Engineer: The target is a DUF4258 domain-containing protein: MNNPHRLTKADLDTVRISRHAREVMARRAIAEVDVARTLVNGSSHPHKGLRRYILGDLCVVFAPDDRVVVTVLLFTEERWTDEDARRR

The starting antibody Fv, with heavy (HC) and light (LC) chains each numbered sequentially, is: VH: QVQLVQSGAEVKKPGASVKVSCKASGYTFTSHDMHWVRQAPGQGLEWMGYIGPGDGETSYHQNFKDRVTMTRDTSISTAYMELSRLRSDDTAVYYCARSLTHSPLKSPLGIWGQGTTVTVSS VL: DIVMSQSPSSLSASVGDRVTITCKSSQSLYSSFTNTYLLAWYQQKPGKSPKLLIYWASKRASGVPDRFSGSGSGTDFTLTISSLQPEDFATYYCQQARKDYTFGQGTKLEIK

Analyst: Every structure and outcome here is a computed prediction, with no experiment to confirm it.

Engineer: What comes of HC P104->L, LC S31->Y and LC N35->R together?

Analyst: A predicted gain, and this design becomes the incumbent. In CDR-H3, leucine keeps proline's contacts with target helix residues A36 and R37 but loses V40. In CDR-L1, tyrosine grazes target L12 and D13, where serine grazes only D13. Arginine, unlike asparagine, lies against target R22, despite their like charges. Elsewhere, HC H102 meets target V33, HC S103 moves its backbone hydrogen bond from target R37 to K9, and HC Y50 and E57 loosen from target K9 and R6, respectively. No single replacement can take the credit.

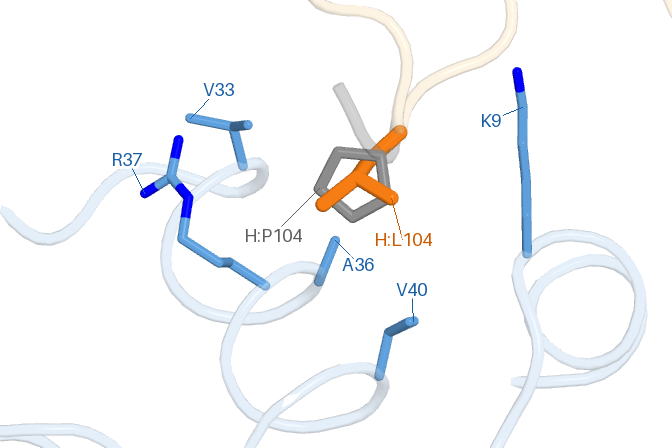
HC P104->L near target K9, V33, A36, R37 and V40, with the old side chain gray, the new one orange and target residues blue. These views use one predicted model apiece and draw its polar contacts as dashes; a bond that most other predictions lack is treated as absent in the text.

Engineer: How about HC D33->G, LC Y31->L and LC F33->V?

Analyst: That design is predicted to bind far worse, and it has no reliable pose. In the incumbent, HC D33 of CDR-H1 forms a salt bridge with target K9, while LC F33 covers target V15, I17, E32, V35 and A36. Losing that charge and that ring probably matters, though the effect of changing the lightly engaged LC Y31 cannot be separated.

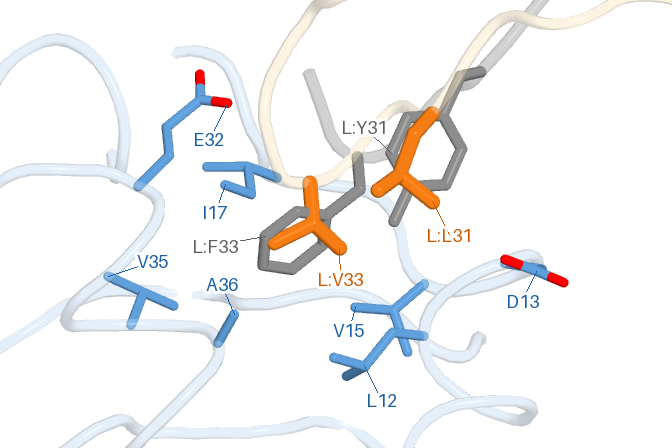
LC F33->V and Y31->L with target L12, D13, V15, I17, E32, V35 and A36.

Engineer: And LC T34->Q alone?

Analyst: It comes out ahead and is carried forward. Both side chains at this CDR-L1 position rest on target E32, but now HC L105 also reaches that glutamate, and LC Y31 settles against target L12 and D13. The longer, more flexible glutamine may let the loops seat more closely.

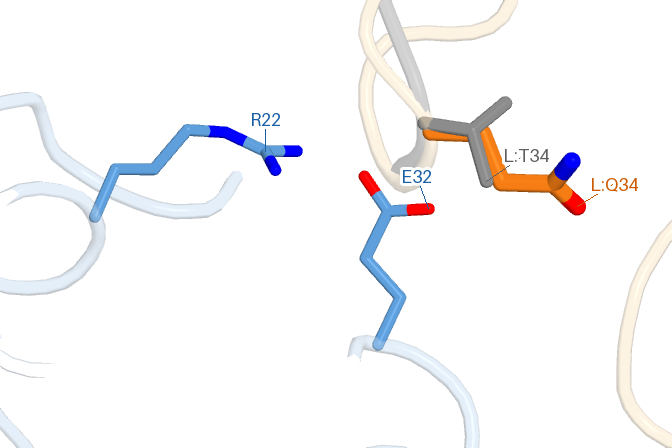
LC T34->Q beside target R22 and E32.

Engineer: What happens with HC S103->E and LC Q34->K?

Analyst: A large predicted loss. The serine's backbone bonds to target K9 and the glutamine lies on target E32, so both new charges look complementary. The modelled complex is too uncertain to show what goes amiss.

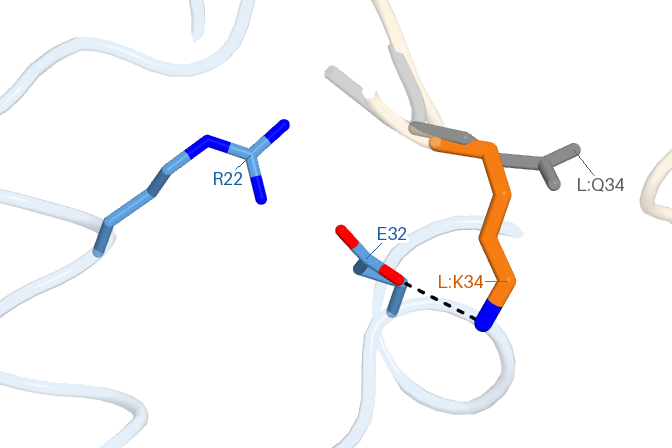
LC Q34->K beside target R22 and E32.

Engineer: What about HC Y50->Q with LC F33->R?

Analyst: It falls far behind in the prediction, without a dependable placement on the target. HC Y50 in CDR-H2 only brushes target K9, whereas LC F33 sits among target L12, V15, I17, V35 and A36. Putting a charge into that hydrophobic patch is the likelier cause, although it is not isolated.

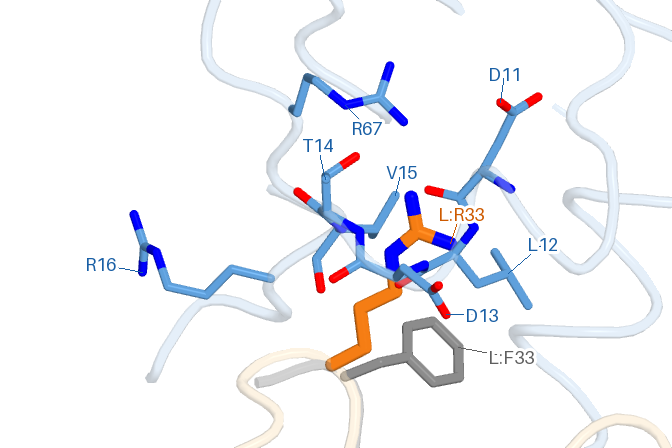
LC F33->R, laid onto the incumbent's pose, near target D11 through R16 and R67.

Engineer: How do HC G52->D and HC P108->G fare?

Analyst: The design is predicted to bind better, so both join the incumbent. In CDR-H2, aspartate adds a salt bridge to target K9 where glycine has no lasting contact, giving that lysine an acidic partner alongside HC D33. That plausibly explains the gain. HC position 108 stays off the target either way, but glycine could contribute by relaxing CDR-H3.

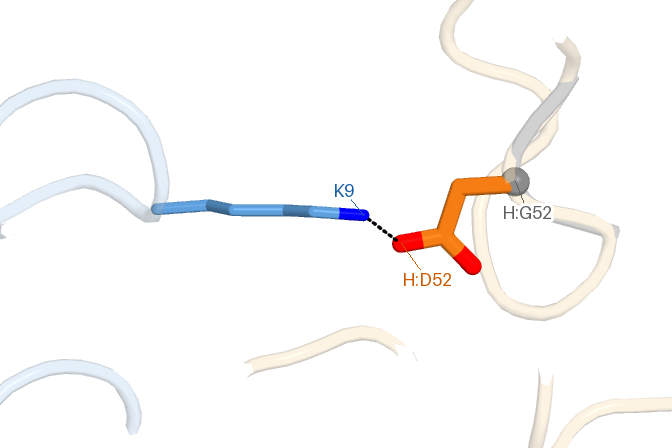
HC G52->D with target K9.

Engineer: What do LC Y31->W, Q34->T and A97->S do?

Analyst: They give a predicted loss. Tryptophan keeps tyrosine's packing against target L12 and D13 and adds a hydrogen bond to the L12 backbone. Threonine still meets target E32, which trades contact with HC L105 for LC F33. LC position 97 in CDR-L3 engages nothing on the target before or after. The contacts single out no culprit.

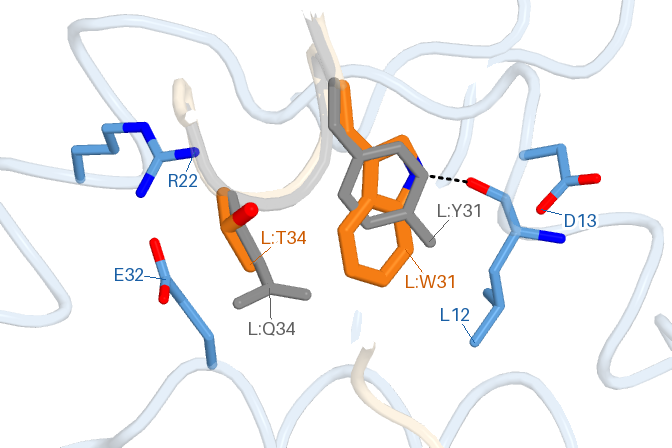
LC Y31->W and Q34->T with target L12, D13, R22 and E32.

Engineer: And LC Q34->T by itself?

Analyst: It comes out behind too, so it may account for some of the previous loss. Contact with target E32 persists, and LC F33 gains one there. Glutamine is thus favored in both directions of the swap, though the contacts do not clearly say why.

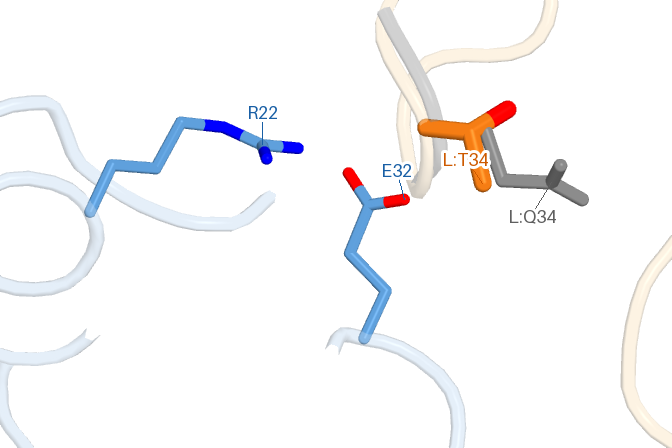
LC Q34->T near target R22 and E32.

Engineer: What follows from HC Y50->W and HC K106->Q?

Analyst: The pair is predicted to bind worse. Tryptophan, like tyrosine, only skims target K9. In CDR-H3, neutral glutamine gives up lysine's salt bridge to target D13 and makes no stable contact in return, which is the more probable cost.

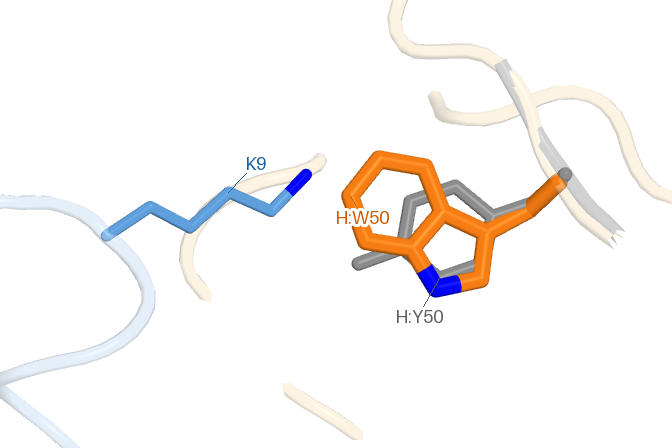
HC Y50->W near target K9.

Engineer: How does HC S103->E do on its own?

Analyst: It brings a large predicted loss. Glutamate keeps the backbone hydrogen bond to target K9 and even adds a salt bridge, so the contacts do not explain it. Burying another acid near that lysine may be costly, which would also fit the earlier design containing this replacement.

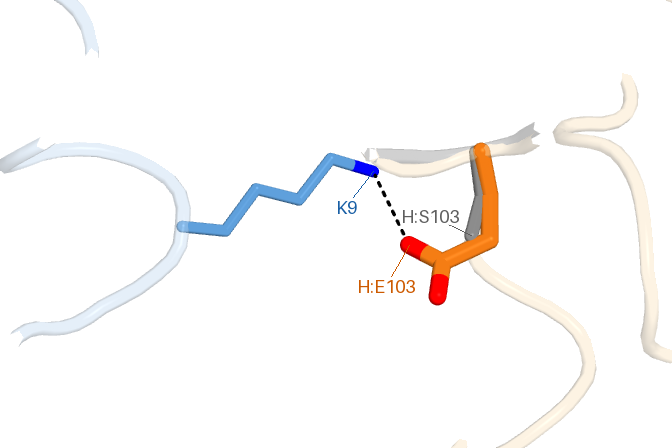
HC S103->E with target K9.

Engineer: What about LC Y31->F, R35->N and R98->N?

Analyst: That design trails the incumbent in the prediction. Phenylalanine, lacking the hydroxyl, retains target D13 but loses L12. LC N35 hardly reaches target R22, and LC N98 in CDR-L3 forfeits arginine's salt bridge and hydrogen bond to target D13. Each shorter side chain loses contact, so any could contribute.

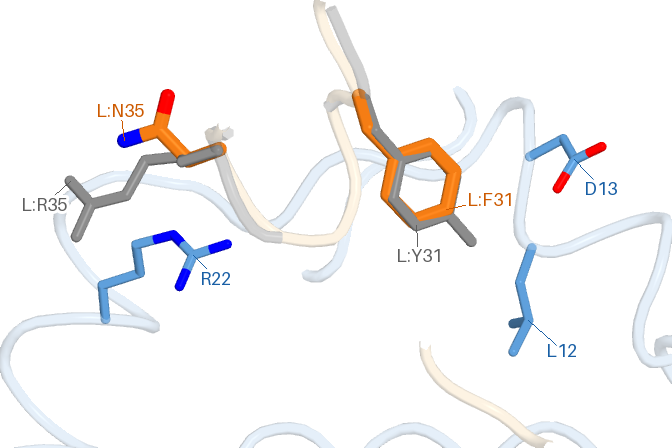
LC Y31->F and R35->N with target L12, D13 and R22.

Engineer: And LC S32->D with LC R35->E?

Analyst: Predicted binding is about the same, and the incumbent stays. Glutamate turns the like-charge pairing with target R22 into a salt bridge. Aspartate still leans on target R16 but loses serine's hydrogen bond to the target V15 backbone. The effects may cancel, or both may be small.

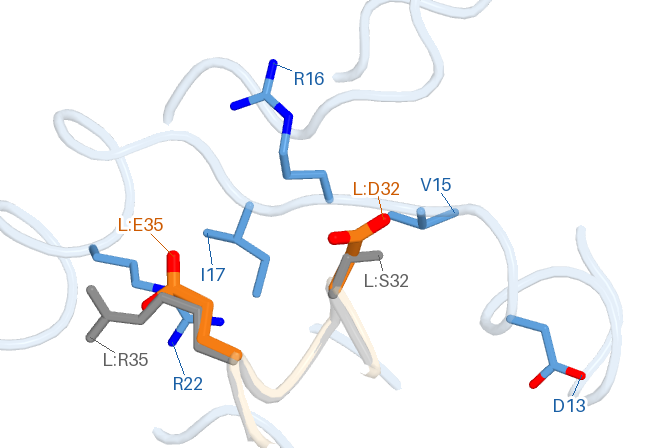
LC S32->D and R35->E with target D13, V15, R16, I17 and R22.

Engineer: What does LC A61->N do?

Analyst: It comes out roughly level and is not kept. This CDR-L2 position makes no sustained contact with the target as either residue.

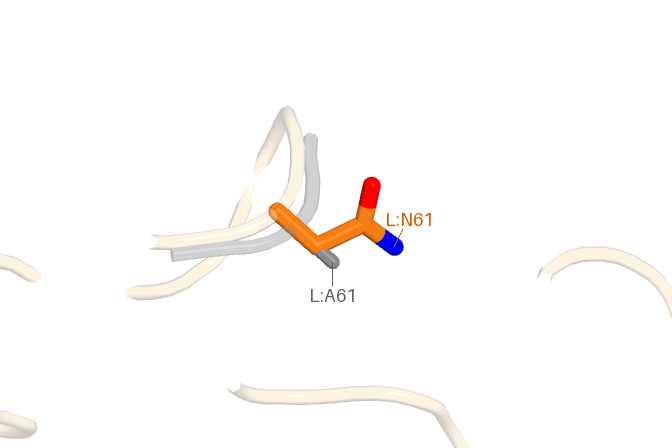
LC A61->N, with no target residue close enough to draw.

Engineer: How about LC R98->K?

Analyst: The prediction is essentially unchanged, so arginine remains. Lysine loses the salt bridge to target D13 and the hydrogen bond to its backbone, while LC Y31 gains a hydrogen bond to the same aspartate. Either that compensates or the arginine's contacts matter less than they appear to.

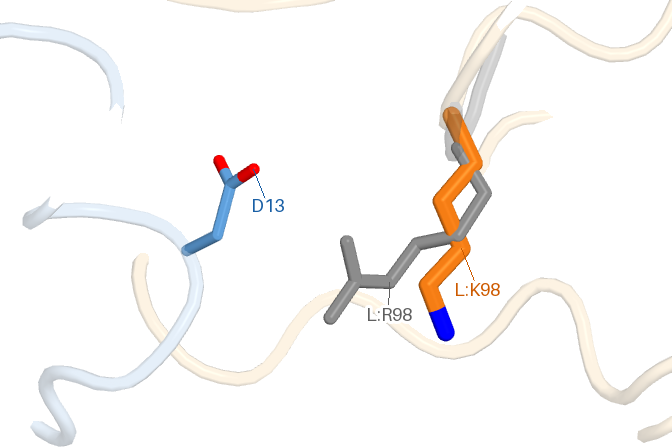
LC R98->K near target D13.

Engineer: What is the result of HC H102->Y and L104->Y?

Analyst: The design is predicted to bind far worse. HC Y102 rests on target V33 as histidine does. HC Y104 keeps leucine's contacts with target K9, A36 and R37, adds V33 and V40, and hydrogen bonds to N41. However, HC S103 loses its backbone bond to target K9. The bulkier rings may displace CDR-H3 even while touching more surface.

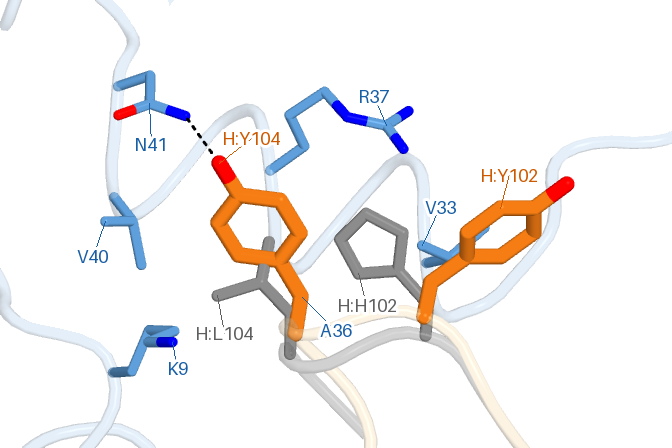
HC L104->Y and H102->Y with target K9, V33, A36, R37, V40 and N41.

Engineer: And LC Y31->S?

Analyst: It comes out far behind. Serine only grazes target D13, where tyrosine lies against both L12 and D13. The neighbors rearrange: LC S32 and R98 lose hydrogen bonds to the target V15 and D13 backbones, and LC Q34 leaves target E32. New contacts from LC S32 and F33 apparently cannot compensate. The tyrosine seems to position CDR-L1, suggesting that it contributes to the first design's gain.

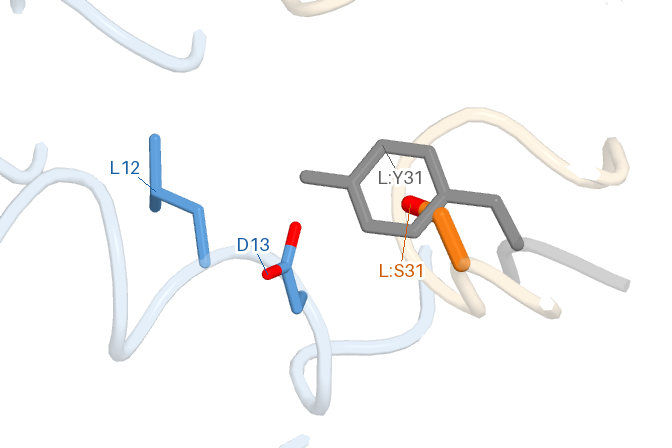
LC Y31->S with target L12 and D13.

Engineer: Which design is best overall?

Analyst: The sixth, carrying HC G52->D, P104->L and P108->G with LC S31->Y, T34->Q and N35->R. It is predicted to bind far better than the start, with a confidently modelled interface. Its sequence is: VH: QVQLVQSGAEVKKPGASVKVSCKASGYTFTSHDMHWVRQAPGQGLEWMGYIDPGDGETSYHQNFKDRVTMTRDTSISTAYMELSRLRSDDTAVYYCARSLTHSLLKSGLGIWGQGTTVTVSS VL: DIVMSQSPSSLSASVGDRVTITCKSSQSLYYSFQRTYLLAWYQQKPGKSPKLLIYWASKRASGVPDRFSGSGSGTDFTLTISSLQPEDFATYYCQQARKDYTFGQGTKLEIK

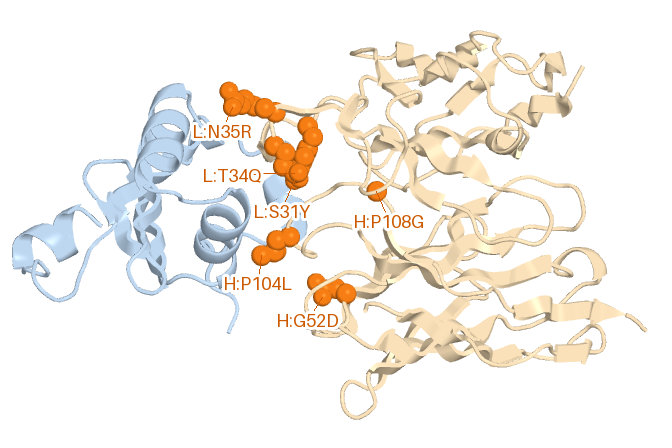
The whole final complex, with the target pale blue, the binder pale orange and side chains that differ from the start as orange spheres.

Engineer: What does this target want from a binder?

Analyst: The predictions favor a closely seated CDR-L1, with tyrosine at LC 31 against target L12 and D13 and glutamine at LC 34 against target E32. Single replacements support both. Combined replacements point to phenylalanine at LC 33 for the hydrophobic patch around target V15, I17, V35 and A36, aspartates at HC 33 and 52 for target K9, and lysine at HC 106 for target D13. In CDR-H3, the favored design lays HC H102, L104 and L105 along the target helix from E32 to R37, with a small serine at HC 103 bonding through its backbone to target K9.

There appears to be more latitude at LC 35 and 61, and LC 98 accepts lysine. The predictions disfavor serine at LC 31, threonine at LC 34, glutamate at HC 103, paired tyrosines at HC 102 and 104, and designs that shrink or charge LC 33. An added salt bridge or a wider contact surface does not by itself ensure a predicted gain.